Student: The target is the Mth938-like domain-containing protein from Hyphomicrobiales.

Target sequence: MSFSEDERHLPGRFAIDAYGDGGFRFGDLSHRGSLLALPSGMWAWRCGSPTDLDAAAFERVLQEAEAIDTLLIGTGADLAPLKRDLRQALREAGMVVEVMATGAAARTWNVLIAEERRVAAALLAVA

Starting minibinder: MDRLSPEVLARIIEAGGSLSLRILGMIFRRFERQNAERFREQGATPDEIGLEFAEWLRRNWAER

Predicted complex (target, then binder):
Amino acid sequence: MSFSEDERHLPGRFAIDAYGDGGFRFGDLSHRGSLLALPSGMWAWRCGSPTDLDAAAFERVLQEAEAIDTLLIGTGADLAPLKRDLRQALREAGMVVEVMATGAAARTWNVLIAEERRVAAALLAVA
Amino acid sequence: MDRLSPEVLARIIEAGGSLSLRILGMIFRRFERQNAERFREQGATPDEIGLEFAEWLRRNWAER
């Protein structure tokens, strides 16, 4: 109870070793649910589908935006559009927003952290 | 990717699926660096490298 998935945080940036079955594997951890990978670490994320993607879902991303050049958004099994006002708000915070399927986003995250880029990833879990 | 023919660039974009050209460029640069000695030894042209990259993307970024 005290360690709900919404509050889970692992400091540090980790490669995503696997995704699927509603979760992600990184840092010897099997994480269930969606994931925010931020400069402050890997965070549980409450969103389950593209329709959940609103400004509230990105609050922590916006709080860290000064440390982020590129925001990868994994929208699930397939590419889904972001609401216009959300995409605009993220861009106005100074981030380049790259929207793609979650698998592509996870793989791109691994490349960009290996290149020591200022990158964040907001990843919807897939089956 | 600025030395690639339009045909090869189109192949890369197709292989990249949902990836933007910006992201593809970043991944391509790492791909080139990781394989630089091999490509030099092979005398690979830019387009040959680009085609190999497109195939590698299909294998490694393909949606399941």

All structures and binding effects discussed here are inferred by computation, not observed in experiments.

What does Q34V/E52R/A62P do to the binder in the first round?

Tutor: Q34 in helix 2 and E52 in helix 3 have no lasting contact with the target, while loop residue A62 grazes target R107. The modelled interaction gets stronger, and this becomes the working design. P62 rests against target G103 and R107, whereas V34 and R52 still lack steady partners. Proline may stiffen the loop in a useful shape, but the three mutations arrive together, so none can take the credit.

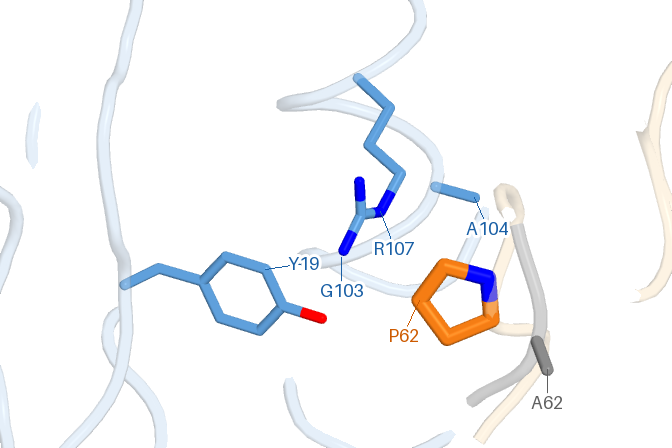
A62P near target G103 and R107, with the old side chain gray, the new one orange and target residues blue. Throughout, dashed lines are the polar contacts of just the one model drawn; the text follows the consensus of the predictions, so the two can differ.

Student: What about I23R?

Tutor: I23, in helix 2, lies against target E98 and T108. The variant ranks far lower and is dropped. No reliable bound arrangement emerges, so its contacts are unknown. Arginine might seem a natural partner for E98, but a long, charged side chain probably fits poorly where compact isoleucine sits.

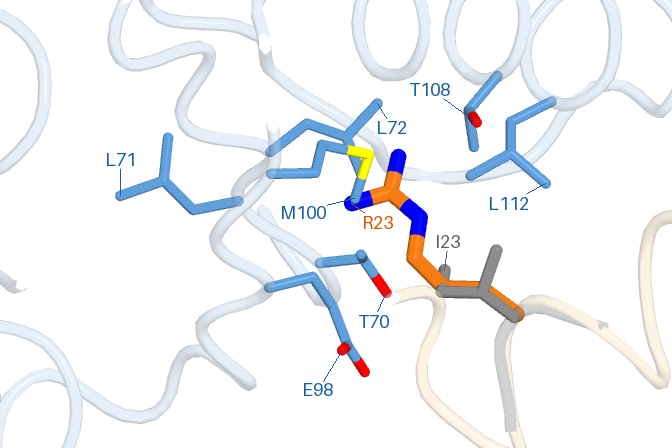
I23R overlaid on the earlier pose, near target E98 and T108.

Student: And W61V?

Tutor: Loop residue W61 nestles against target A104, R107, T108 and V111, hydrogen bonding to T108 and the backbone of A104. The modelled interaction gets much weaker, so W61 stays. The variant cannot be placed with confidence, plausibly because valine has neither the broad ring nor its hydrogen bond donor.

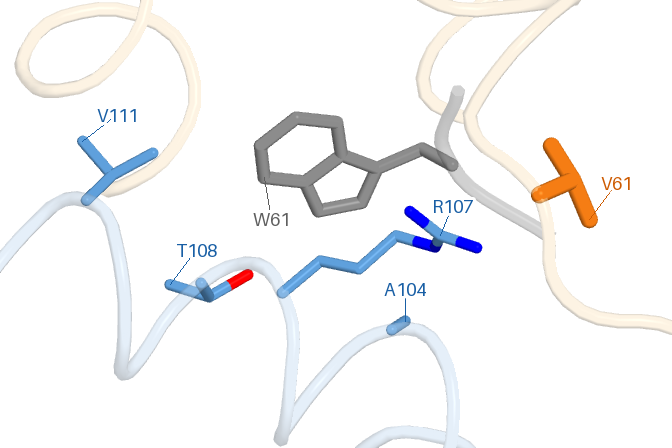
W61V on the earlier pose, beside target A104, R107, T108 and V111.

Student: How does I23H fare?

Tutor: This replaces the isoleucine touching target E98 and T108, and ranks far below the working design. Its binding mode is unresolved. Histidine is shorter than arginine, but its flat, polar ring may be a poor substitute for a branched hydrocarbon.

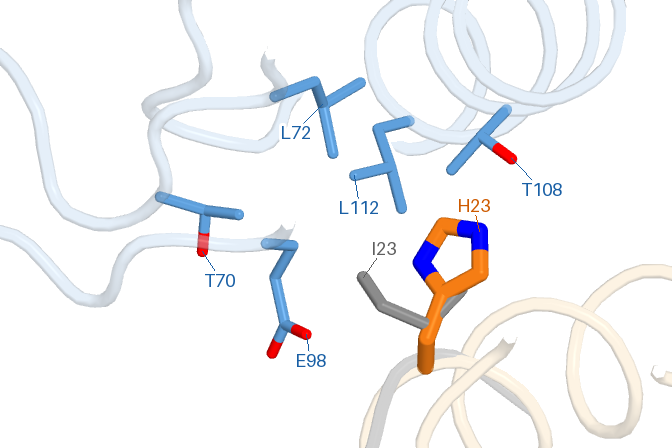
I23H on the earlier pose, near target L72, E98 and T108.

Student: What happens with I23N/M26V/W61E?

Tutor: I23 meets target E98 and T108, M26 in helix 2 meets target L112 and R117, and W61 covers the target helix from A104 to V111. Changing all three makes the modelled interaction much weaker, with no dependable pose. Lost nonpolar surface is a likely cause, though each mutation's share is unknown.

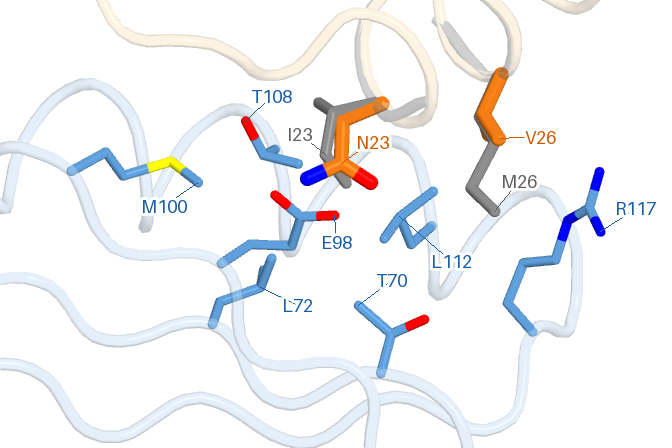
I23N and M26V on the earlier pose, with target E98, T108, L112 and R117.

Student: And W61Q alone?

Tutor: It replaces the ring that hydrogen bonds to target A104 and T108. The design ranks far lower, and its placement is uncertain. Glutamine can donate hydrogen bonds, so together with valine it suggests that tryptophan's size and shape matter here.

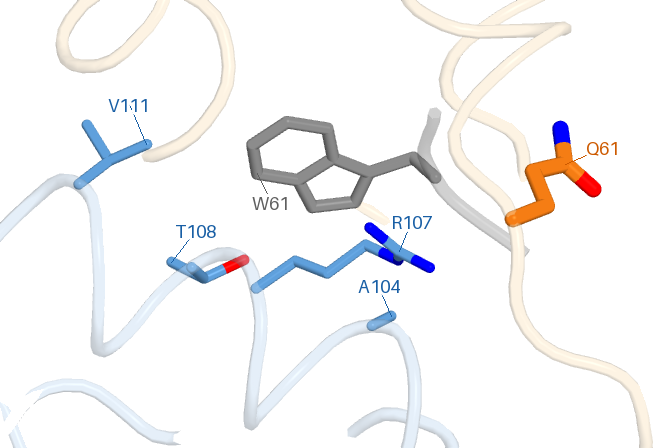
W61Q on the earlier pose, facing target A104, R107, T108 and V111.

Student: What does I23R/N60H/R64T do?

Tutor: Besides I23, against target E98 and T108, it changes N60 in helix 3, whose backbone hydrogen bonds to target R107, and terminal R64, which has no steady partner. The modelled interaction weakens sharply, leaving no trustworthy complex. I23R alone does likewise, so we learn little about the other two.

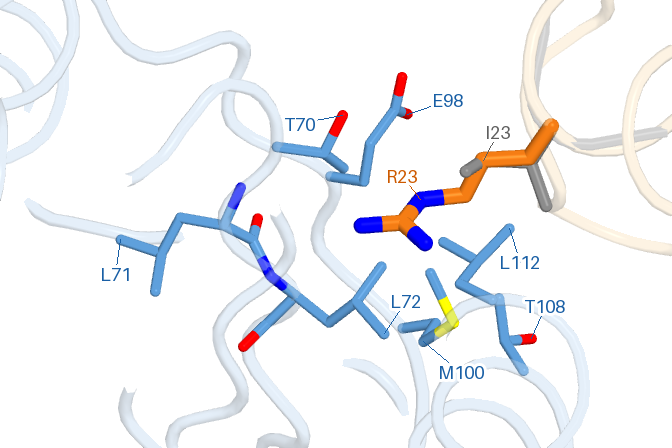
I23R on the earlier pose, among target E98, M100 and T108.

Student: How about I23Q/R30E/E63S?

Tutor: I23 contacts target E98 and T108. R30, in helix 2, leans on target V111 and forms a salt bridge with E115, while binder loop residue E63 skims target A77 and A101. This combination ranks far lower, without a credible pose. Glutamate at 30 could repel E115, but putting a polar residue at 23 may be explanation enough.

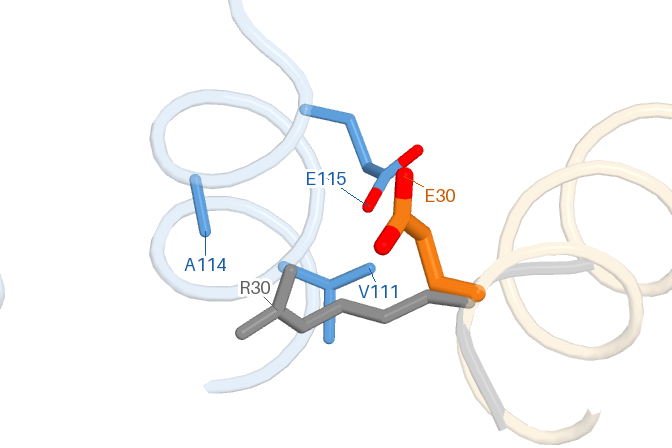
R30E on the earlier pose, near target V111, A114 and E115.

Student: What comes of R22K?

Tutor: R22, in helix 2, hydrogen bonds to target T70, lies along V96 and forms a salt bridge with E98. The modelled interaction gets weaker, so arginine stays. Lysine only brushes V96 and E98. Since the charge is unchanged, arginine's reach and its branched array of hydrogen bond donors probably make the difference.

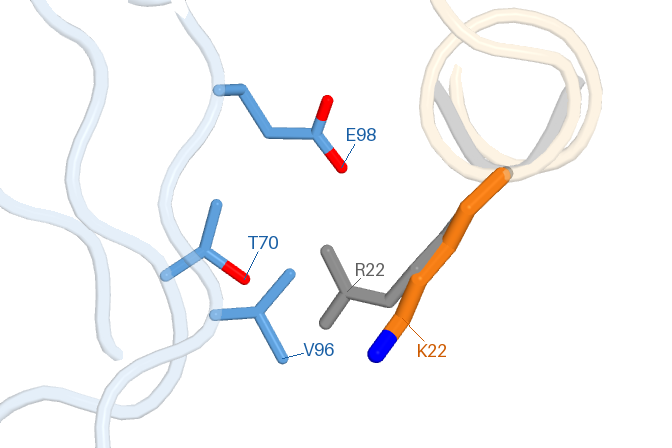
R22K with target T70, V96 and E98.

Student: And R22Q/I27F/R29K?

Tutor: All three sit in helix 2. R22 engages target T70, V96 and E98, I27 lightly touches target T108 and V111, and R29 is close to the similarly charged target R117. The result ranks far lower, and its contacts cannot be read reliably. Losing the salt bridge or crowding the interface with phenylalanine could each contribute.

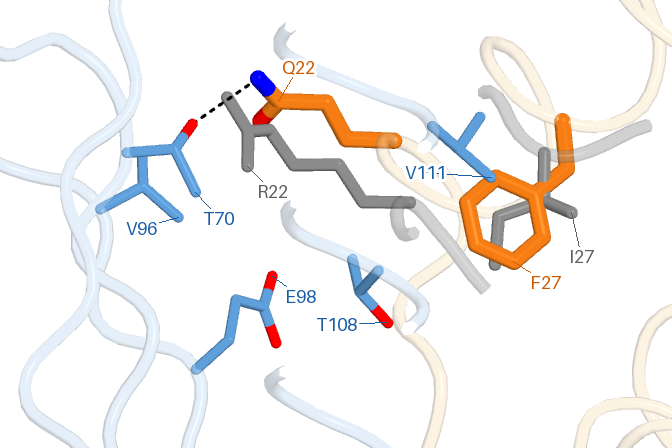
R22Q and I27F with target T70, V96, E98, T108 and V111.

Student: What about L19F/R22T/R30T?

Tutor: Binder loop residue L19 rests on target M100, while R22 and R30 pair with target E98 and E115, respectively. The modelled interaction becomes much weaker, with no convincing arrangement. Removing both salt bridges may be responsible, but the effect of L19F cannot be separated out.

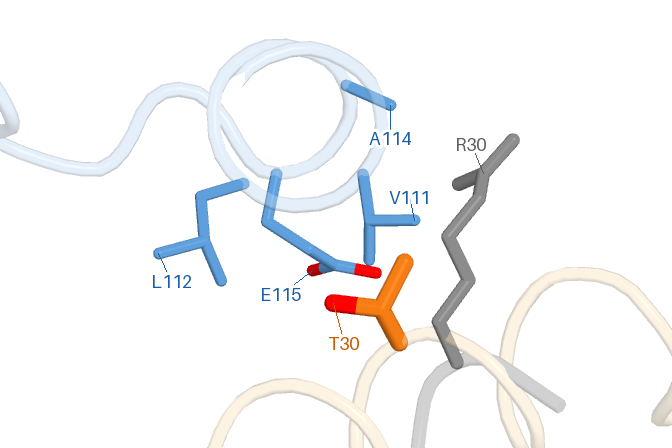
R30T beside target V111 and E115.

Student: How does R29H do?

Tutor: R29 holds its positive charge near target R117. The mutation ranks higher and joins the working design. H29 makes only glancing contact with target E115 and R117. Histidine is mostly neutral, so the gain likely comes from relieving repulsion.

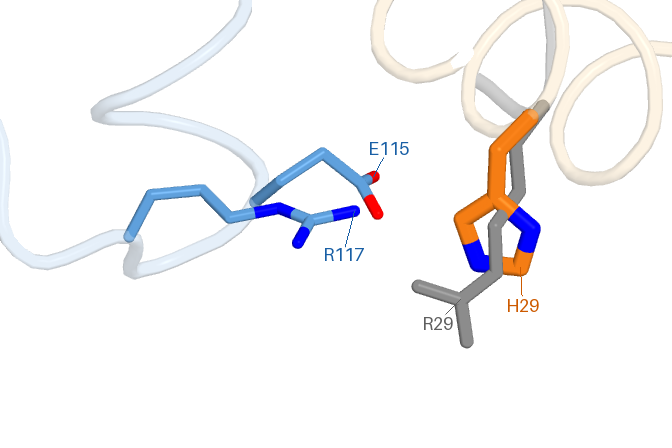
R29H beside target E115 and R117.

Student: What does I23R do on this background?

Tutor: I23 still sits against target E98 and T108. The variant again ranks far lower, with no reliable pose. Easing the charge at 29 apparently does nothing to accommodate arginine at 23.

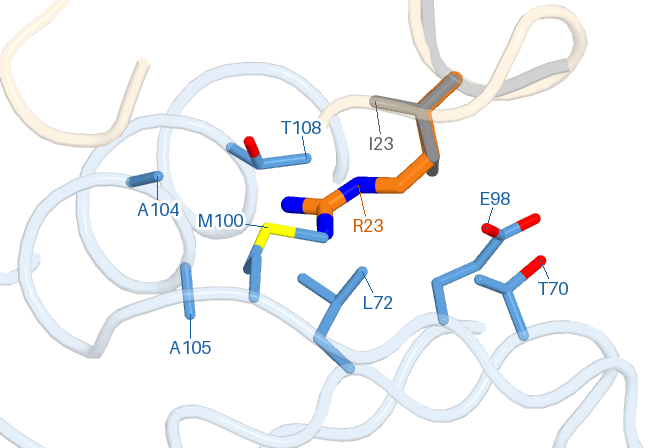
I23R on the earlier pose, near target E98, M100 and T108.

Student: And R22L/N60E/P62I?

Tutor: R22 contacts target T70, V96 and E98, the N60 backbone bonds to target R107, and P62 lies against target G103 and R107. The modelled interaction gets much weaker. L22 keeps the V96 contact but loses the hydrogen bond and salt bridge, and I62 merely grazes R107. E60 retains the backbone bond, and binder W61 gains one to R107. The losses at 22 and 62 plausibly outweigh that gain, though neither is isolated.

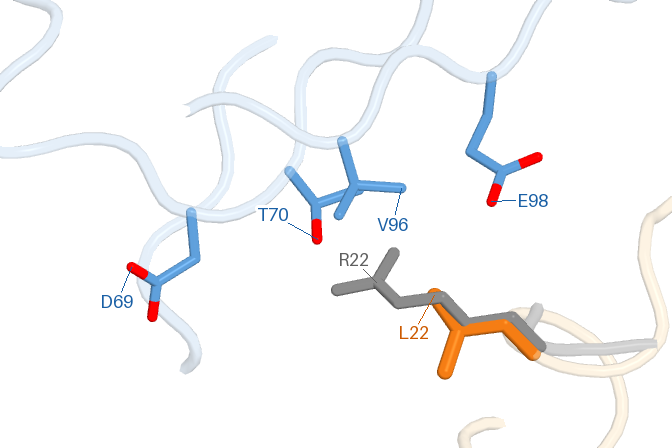
R22L near target T70, V96 and E98.

Student: What happens with S18D?

Tutor: S18, in a loop, just reaches target L79 and M100. The ranking is about the same, so serine stays. D18 settles more closely against L79, but that contact brings no evident benefit.

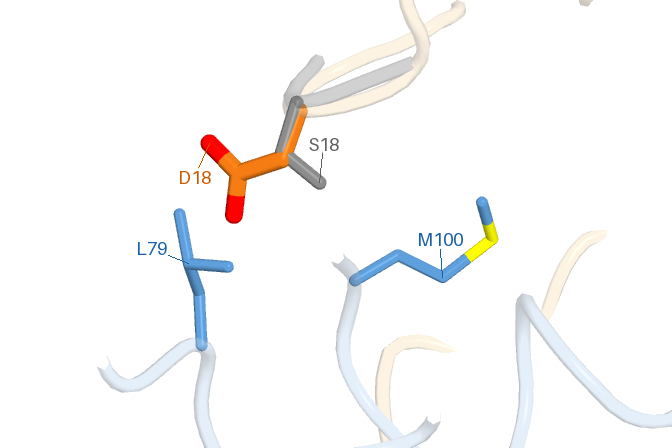
S18D with target L79 and M100.

Student: And I23N by itself?

Tutor: Here the isoleucine against target E98 and T108 gives way to an amide. The design ranks far lower and has no well-defined pose. Asparagine is close to isoleucine in size, which suggests that polarity, and not just bulk, is the difficulty at this position.

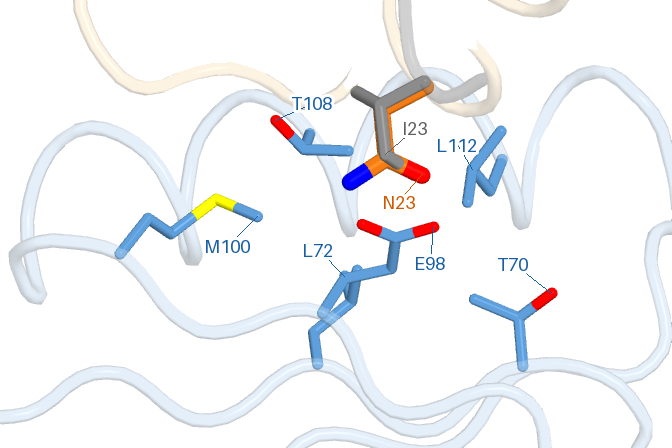
I23N on the earlier pose, near target L72, E98 and T108.

Student: How about M26H?

Tutor: M26 lies against target L112 and R117. The modelled interaction gets weaker, and methionine is retained. H26 touches the same residues, so the contacts alone do not explain the drop. A flexible, nonpolar chain may simply fit L112 better.

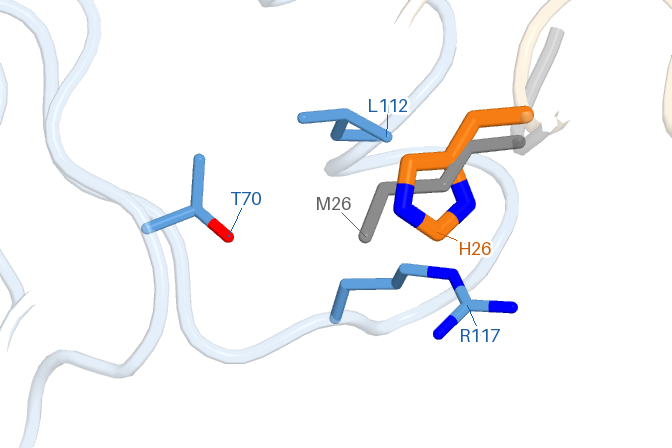
M26H with target L112 and R117.

Student: What does R30H do?

Tutor: R30 rests against target V111 and E115, forming a salt bridge with the latter. This variant ranks higher and becomes the working design. H30 keeps both contacts, with a hydrogen bond to E115 replacing the salt bridge. Binder R33, which pairs with E115 from the start, now also presses against it. Perhaps the shorter histidine lets the two share that glutamate more comfortably.

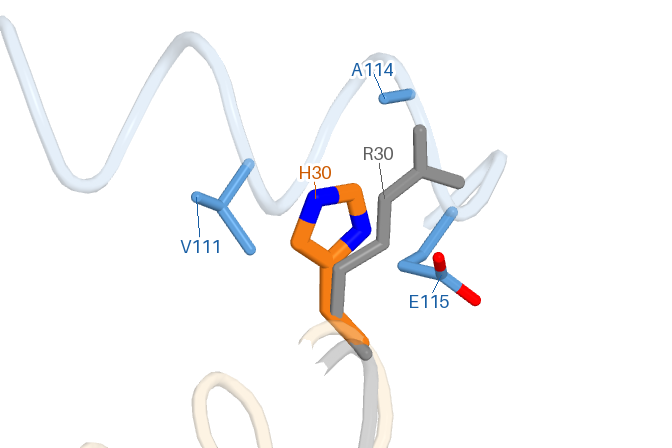
R30H near target V111, A114 and E115.

Student: And S18T?

Tutor: S18 makes faint contact with target L79 and M100. The modelled interaction is essentially unchanged, and serine remains. Threonine sits against L79, as aspartate does, suggesting that this contact matters little.

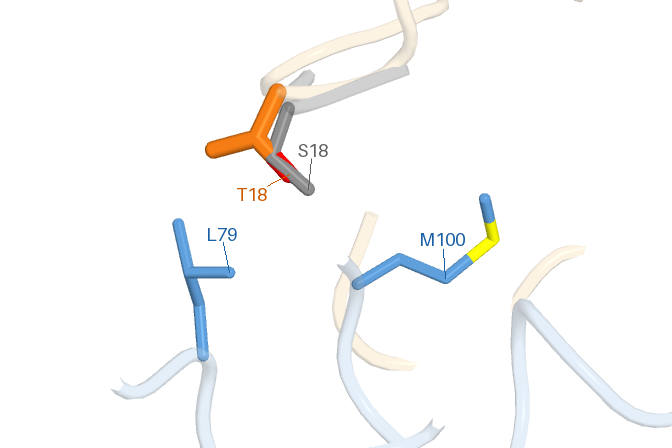
S18T beside target L79 and M100.

Student: Which design comes out best overall?

Tutor: The one carrying R29H/R30H/Q34V/E52R/A62P. It ranks far higher than the start, and its interface is predicted with confidence.

Final sequence: MDRLSPEVLARIIEAGGSLSLRILGMIFHHFERVNAERFREQGATPDEIGLRFAEWLRRNWPER

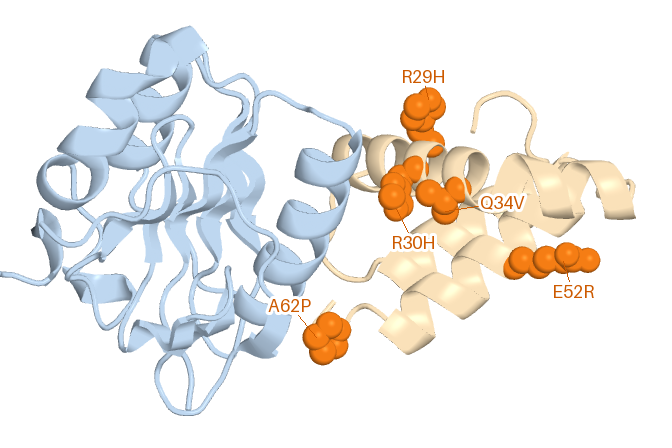
The whole final complex, with the target pale blue, the binder pale orange and side chains that differ from the start as orange spheres.

Student: So what does this target want from a binder?

Tutor: The predictions favor a branched, nonpolar isoleucine at 23 and a tryptophan at 61 that both covers and hydrogen bonds to the target helix around T108. They also prefer arginine at 22, reaching target T70 and E98, and methionine at 26, against target L112. Binder L19 on target M100 and S20 bonded to target E98 add to the interface, though neither is tested alone.

Near target E115 and R117, histidines at 29 and 30 are favored over arginines, with R33 supplying the salt bridge. Proline at 62 fits, although its own contribution is unproven, and position 18 tolerates the small polar residues tried.

For strong predicted binding, avoid polar or charged residues at 23, smaller replacements for W61, giving up R22 even for lysine, and a positive charge beside target R117.